# Swaps in a minibinder against an Alistipes N-acetyltransferase

The target is an N-acetyltransferase from Alistipes.

Target sequence: METLTYRRFLSTADAGWAAAYRLYEASFPPCERRSERDYDAALADGRLHAESVWDGDLFVGLVFWWLADEGYAYLEHLAVEPVLRGHNYGARILHDLCRRAGRVILEIDPPEDEISRRRRGFYERNGFVYNEYDYIHPSYLRPPQPHRLMVMSYPEAISPAEFEAFRTFARGVAVEYTGR

Starting binder sequence: MTAREMAEIIIALLRRNPEVRDIAMEFIYEKNGLKYDGYFAPGDFDLKDLSDDDFEELYNILMAFLAQ

Computed backbone of the complex, before any changes:
Amino acid sequence: METLTYRRFLSTADAGWAAAYRLYEASFPPCERRSERDYDAALADGRLHAESVWDGDLFVGLVFWWLADEGYAYLEHLAVEPVLRGHNYGARILHDLCRRAGRVILEIDPPEDEISRRRRGFYERNGFVYNEYDYIHPSYLRPPQPHRLMVMSYPEAISPAEFEAFRTFARGVAVEYTGR
Amino acid sequence: MTAREMAEIIIALLRRNPEVRDIAMEFIYEKNGLKYDGYFAPGDFDLKDLSDDDFEELYNILMAFLAQ
Repeated sequence: METLTYRRFLSTADAGWAAAYRLYEASFPPCERRSERDYDAALADGRLHAESVWDGDLFVGLVFWWLADEGYAYLEHLAVEPVLRGHNYGARILHDLCRRAGRVILEIDPPEDEISRRRRGFYERNGFVYNEYDYIHPSYLRPPQPHRLMVMSYPEAISPAEFEAFRTFARGVAVEYTGR
Repeated sequence: MTAREMAEIIIALLRRNPEVRDIAMEFIYEKNGLKYDGYFAPGDFDLKDLSDDDFEELYNILMAFLAQ
């Protein structure tokens, strides 16, 4: 129970994809997730690390992230099976990504209600800092339905130049692999 | 039946039945002092682990639902 293993998907036909995608659909609203068809193309992109997470033989979650040209991980989607008790899998997965990548950037919902504030708190407890940039994500819908998100980064705040590079990259992969 | 065995049955049911998943999620969120919005994230569970008693209660709720 001390070490999680990560199995990278290269195709929606790979073993375990169906289970991971069912968790994905349950964890993210349509405007924040890609269709399975969009992943047919996205999984062929060498920058995308779409990983299932395992504790021994137990499927526990998913972590989908992009290796950006600037060398940080853009954490796009993190989800954990909801009935798995006593193991703090979300924090363990996040810790492993931070160790593997050194720098991680992600988006959260604006902290305007109790659940959104708790989700921000989860990242802050895990060493992420909240950045005060005005950030609009195009959504994963066609036609696009842009919406405001907030940017968090590990281990430190990002500069305006780093934010602009992140914004271009994150919006770029969202648009490129949506609506196929 | 042990708590572990009940948890394994619950996990199997969640993977196969969306209605079971929604019932379980609402239960889990309530036990953690949260309101279920139809979607879930890792941070939603970092404040409280489910006890063996919680798993038994959930198991009984799901079995009653499935008996309908």

All structures and binding effects described here are computed predictions rather than measurements.

## Variant 1: R4E/F45P

What happens when the starting binder's R4, in helix 1, becomes glutamate and its loop residue F45 becomes proline?

Result: Predicted binding is greatly improved, and this variant becomes the current lead. R4 has no stable target contact, whereas E4 grazes target R85. Position 45 moves from target P82 to R118. The pose shifts, separating binder I10 from target V83 and binder R15 from target F59 and E81. Proline may stiffen the loop, and glutamate may suit the nearby positive charge, but neither swap can be credited alone.

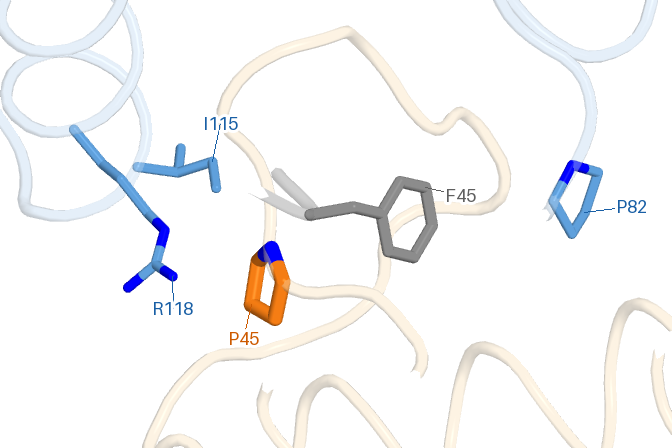
F45P near target P82, I115 and R118, with the old side chain gray, the new one orange and target residues blue. Dashes in these pictures mark polar contacts in a single prediction; some don't hold up in repeat predictions, and the text doesn't count them.

## Variant 2: D49E

Does lengthening an acidic side chain in the binder's loop by one methylene group matter?

Result: D49E is predicted to be strongly deleterious, so D49 stays. The aspartate has no consistent target partner. Glutamate reaches target G86, but binder F40 loses its contact with target P82. The longer side chain may gain its contact by disturbing more useful packing elsewhere in the loop.

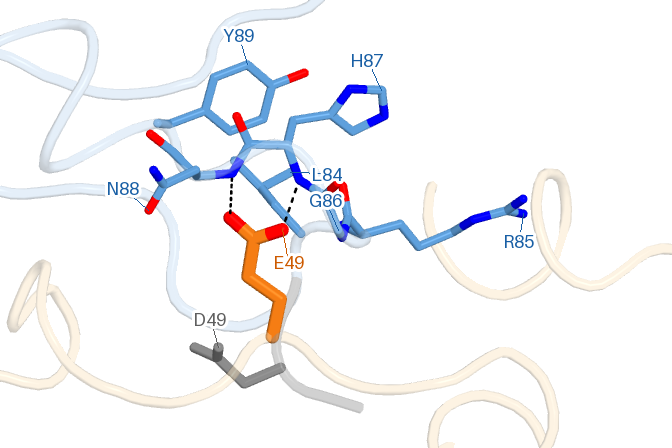
D49E near target L84, R85, G86, H87, N88 and Y89, with the old binder superimposed on the new pose.

## Variant 3: P45W

How does the binder's loop respond to tryptophan in place of P45?

Result: Predicted binding is sharply reduced, and P45 is kept. Proline rests against target R118, while the tryptophan variant cannot be placed reliably on the target. Both this and the earlier phenylalanine are consistent with a preference for a compact, rigid residue over a large aromatic one.

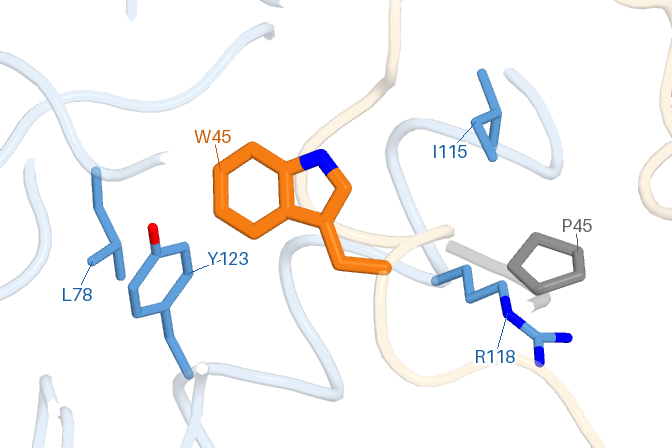
P45W overlaid on the lead's pose, with target L78, I115, R118 and Y123.

## Variant 4: G38I/G43W

What follows when two binder loop glycines become isoleucine and tryptophan?

Result: The pair is predicted to be highly deleterious and is dropped. In the current lead, G38 brushes target A26, and the G43 backbone hydrogen-bonds to target R118. The variant has no dependable binding pose. Glycine permits tight turns that larger residues strain, so either swap could distort the loop.

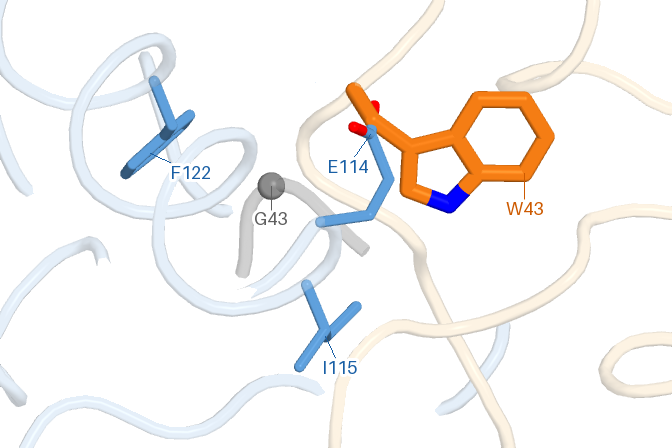
G43W overlaid on the lead's pose, with target E114, I115 and F122.

## Variant 5: G43V

What if binder G43 alone changes, this time to valine?

Result: G43V greatly reduces predicted binding, so glycine remains. The lead's backbone hydrogen bond to target R118 gives way to an uncertain placement of the whole binder. Since valine suffices to do this, position 43 probably needs glycine's backbone freedom or its lack of a side chain.

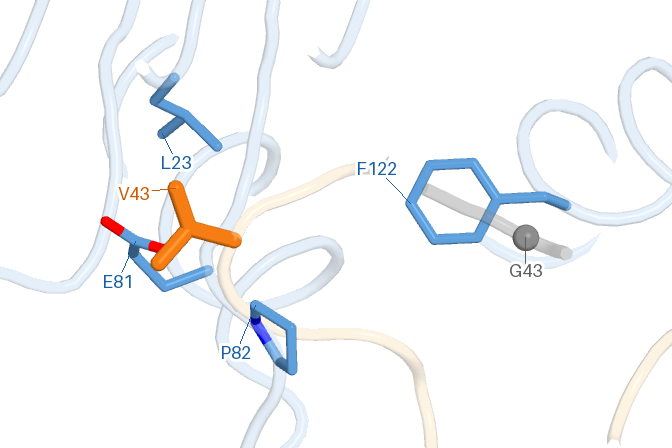
G43V overlaid on the lead's pose, with target L23, E81, P82 and F122.

## Variant 6: L14A

What is the effect of trimming L14, in binder helix 1, to alanine?

Result: L14A is predicted to be beneficial and joins the current lead. Leucine contacts target P82, whereas alanine sits against V83. Binder R21 now meets target P82, and binder A24 and M25 meet target V83. Meanwhile, binder F40 leaves target L23 and A26, and binder P42 leaves target A79. Removing bulk appears to let helix 2 settle against the target's nonpolar P82 and V83.

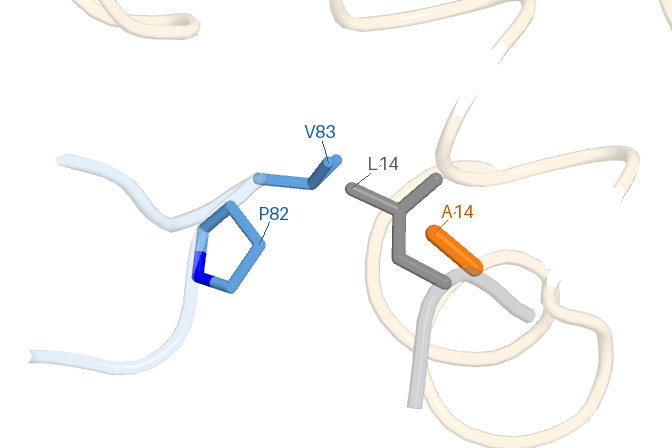
L14A beside target P82 and V83.

## Variant 7: E4R/P42D

How does the binder fare with arginine restored at helix 1 position 4 and aspartate at loop position 42?

Result: Predicted binding is much reduced, and neither swap is retained. In the lead, E4 lightly touches target R85, and P42 nestles against target L78 and F122. The variant yields no trustworthy pose. Repulsion between arginines and a charge against nonpolar residues are both plausible causes, which this pair cannot separate.

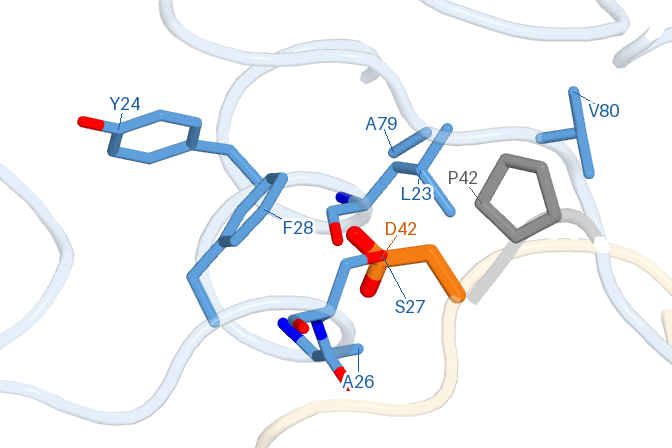
P42D overlaid on the lead's pose, with target L23, Y24, A26, S27, F28, A79 and V80.

## Variant 8: P42A/D46E

What do alanine at 42 and glutamate at 46 do together in the binder's loop?

Result: They are predicted to be strongly deleterious, leaving the lead as it is. A42 keeps proline's contact with target L78 but loses F122. D46 hydrogen-bonds to the backbone of target V83 and L84, whereas E46 forms a salt bridge with target R125. Target V83 gains binder I11 but loses binder A24 and L47, and the bond from binder G43 to target R118 disappears. The salt bridge seems a poor exchange, though either swap may be responsible.

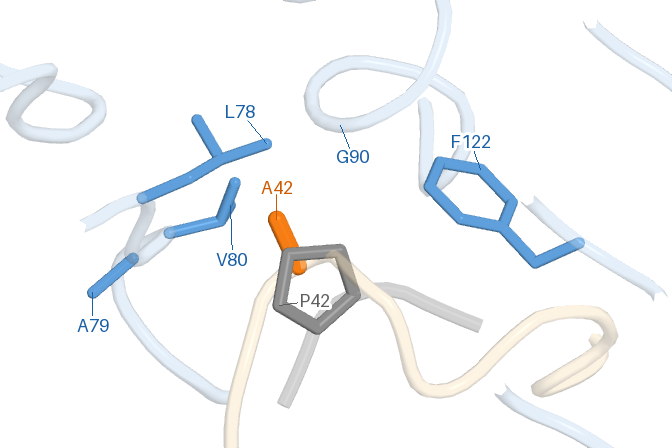
P42A among target L78, A79, V80, G90 and F122.

## Variant 9: D46M

How does methionine compare with aspartate at binder loop position 46?

Result: With D46M, predicted binding is severely reduced, so D46 stays. Methionine only skims target P82 and cannot reproduce aspartate's hydrogen bonds to the V83 and L84 backbone. Binder I11 gains target V83, but binder A24, F40 and G43 lose target V83, V80 and R118, respectively. Alongside the glutamate variant, this suggests that aspartate's short reach and polar tip both help anchor the loop.

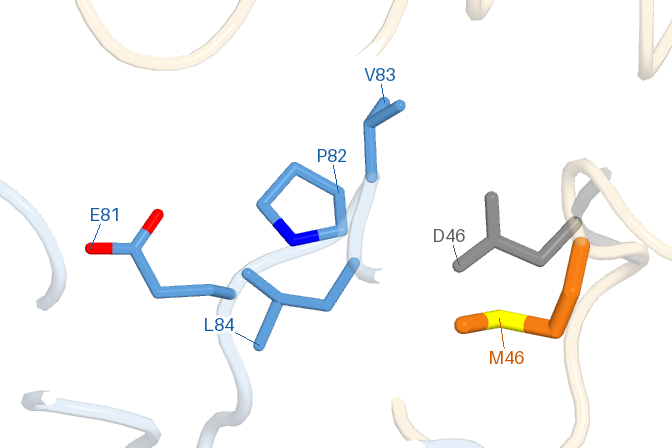
D46M beside target E81, P82, V83 and L84.

## Variant 10: A3F/R15D

What comes of placing phenylalanine at 3 and aspartate at 15 in binder helix 1?

Result: The combination is predicted to be very deleterious and is set aside. A3 grazes target R85, while R15 hydrogen-bonds to the backbone of target F59 and lies against E81. Neither replacement holds a steady contact. The pose shifts, and binder A24 and D46 lose target V83. Aspartate may be repelled by target E81, but its effect is not isolated from that of A3F.

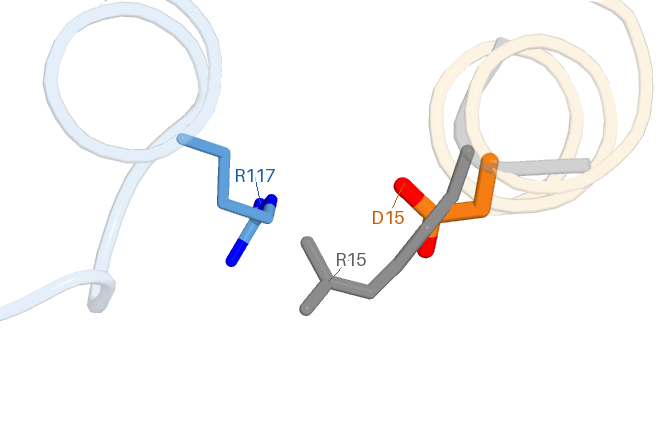
R15D with target R117, the old binder superimposed on the new pose.

## Variant 11: A41L

What does a larger nonpolar side chain do at binder loop position 41?

Result: A41L reduces predicted binding, and alanine is kept. Leucine retains alanine's contact with target R119 and adds S27 and F28. These contacts do not explain the decline, although crowding is possible. Touching more of the target need not improve a design.

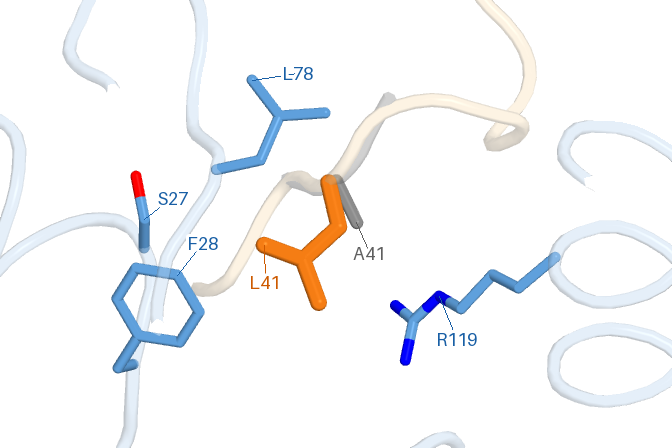
A41L among target S27, F28, L78 and R119.

## Variant 12: R21Q

Does it matter whether position 21 of binder helix 2 carries arginine or glutamine?

Result: R21Q is predicted to be deleterious, so R21 remains. Both side chains lie against target P82, leaving no obvious explanation in the contacts. Arginine's length or positive charge may contribute something that glutamine lacks.

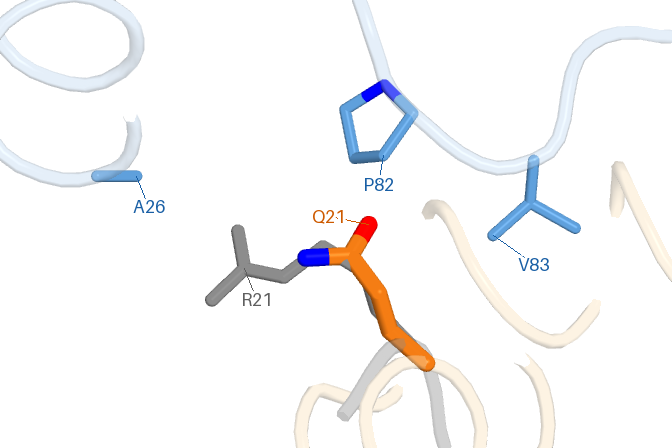
R21Q near target A26, P82 and V83.

## Variant 13: A41Y/D44Q

What happens when the binder's loop takes tyrosine at 41 and glutamine at 44?

Result: Predicted binding is reduced, and the current lead stands. Y41 keeps target R119 and adds I115. Q44 gives up aspartate's contact with target I115 and salt bridge to R119, merely brushing P82. Binder N32 and L34 engage target R118 as binder G43 lets go, binder F40 trades target V80 for L23, and binder Y39 loses target A26. The lost charge pair may matter, as may bulk at 41, given A41L.

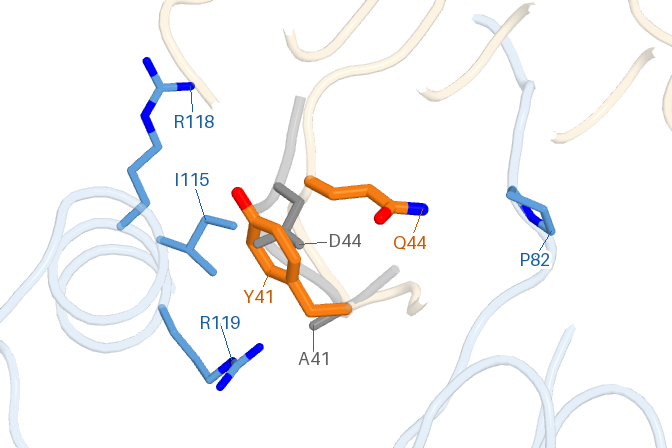
A41Y/D44Q near target P82, I115, R118 and R119.

## Variant 14: M25G

How does the binder respond when M25, in helix 2, becomes glycine?

Result: A strongly deleterious effect is predicted, and methionine stays. M25 covers target P82 and V83, and without it the binder's placement is uncertain. Glycine removes that nonpolar surface and also tends to destabilize helices, so either effect could account for the loss.

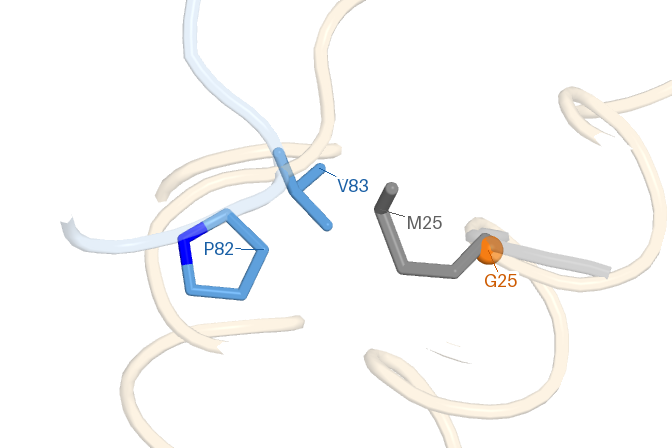
M25G overlaid on the lead's pose, with target P82 and V83.

## Variant 15: P42D

What does P42D do in the binder's loop when E4 is left in place?

Result: Predicted binding is greatly reduced, so P42 is retained. Proline fits against target L78 and F122, whereas the aspartate variant has no reliable pose. P42D is therefore enough for a large loss without E4R. Together with the alanine variant, this suggests that the nonpolar site favors proline's ring.

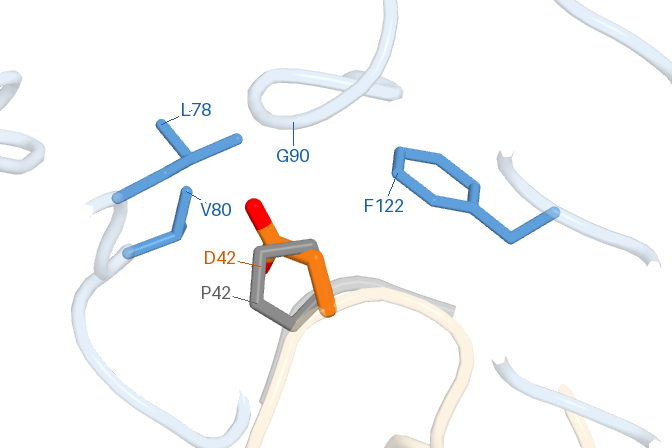
P42D with target L78, V80, G90 and F122.

## Variant 16: F55L

What is the effect of exchanging F55, in binder helix 3, for leucine?

Result: Predicted binding is improved, and F55L enters the current lead. Phenylalanine presses against target R85, while leucine makes only glancing contact. That change does not itself explain the gain, though a smaller side chain may leave the arginine more room.

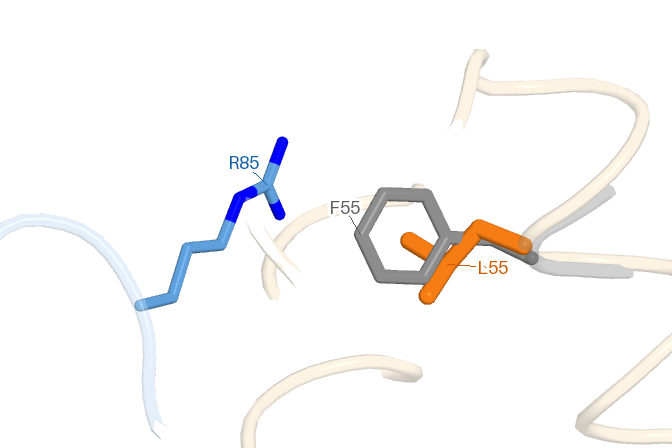
F55L beside target R85.

## Variant 17: A24F

How does phenylalanine fare in place of A24 in binder helix 2?

Result: A24F is predicted to be highly deleterious and is not kept. Either residue touches target V83, but with phenylalanine present, binder M25 and D46 lose their hold on it, including D46's hydrogen bond to its backbone. Binder I11 meets it instead. The ring probably wedges apart a closely fitted surface.

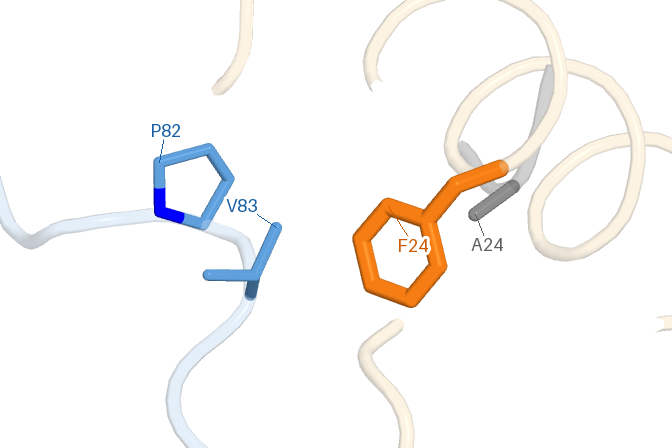
A24F beside target P82 and V83.

## Variant 18: I11Y

What changes when I11, in binder helix 1, becomes tyrosine?

Result: The swap reduces predicted binding, so I11 stays. Both residues rest on target L84, and the contacts reveal no clear cause. Isoleucine may simply fit a leucine neighbor better than a larger ring with a polar tip does.

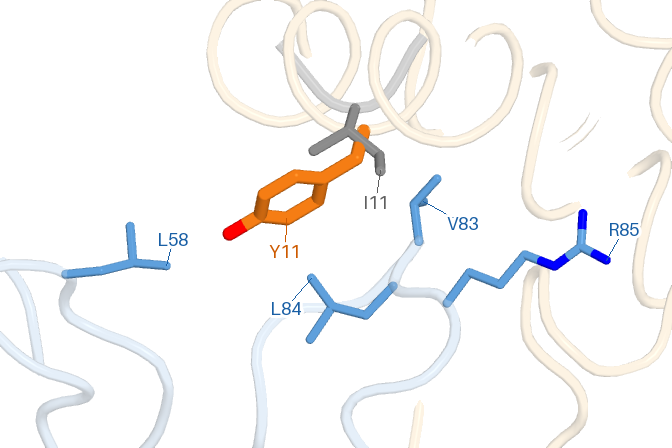
I11Y among target L58, V83, L84 and R85.

## The final design: R4E/L14A/F45P/F55L

Variant 16 is the best overall, with predicted binding greatly improved over the start and a confidently modelled interface.

Final binder sequence: MTAEEMAEIIIALARRNPEVRDIAMEFIYEKNGLKYDGYFAPGDPDLKDLSDDDLEELYNILMAFLAQ

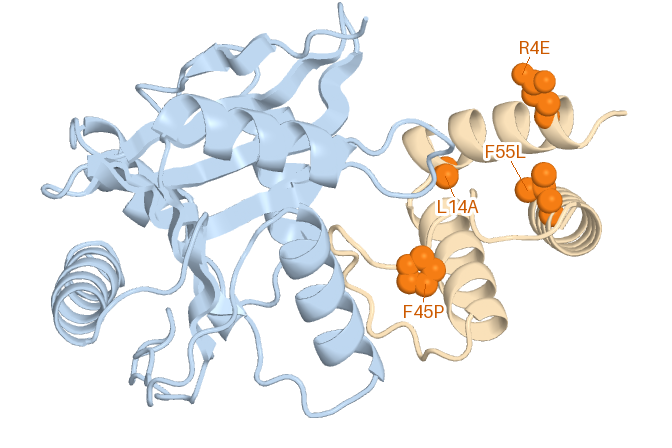
The final complex, with the target pale blue, the binder pale orange and the side chains changed by R4E/L14A/F45P/F55L as orange spheres.

## What this target wants from a binder

The predictions favor a close fit around the target's P82 to R85 loop. On the binder's helices, this means nonpolar I11 and M25, small alanines at 14 and 24, arginine over glutamine at 21, and leucine over phenylalanine at 55. From the binder's loop, the short D46 side chain and the L47 backbone hydrogen-bond to the backbone of the same target stretch.

The rest of the binder's loop extends the modelled interface. Aromatic Y39 covers target A26 to P29, and F40 covers target V80 to P82, though neither is varied here. The predictions favor proline at 42 against target L78 and F122, alanine at 41 and glycine at 43. They also support proline at 45 and, less certainly, aspartate at 44 to pair with target R119.

They disfavor added bulk at binder positions 11, 24, 41, 43 and 45, an acidic residue at 42, glycine at 25, and longer replacements for D46 or D49. A new contact is generally predicted to be a poor trade when existing packing or hydrogen bonds to the target's backbone are lost with it.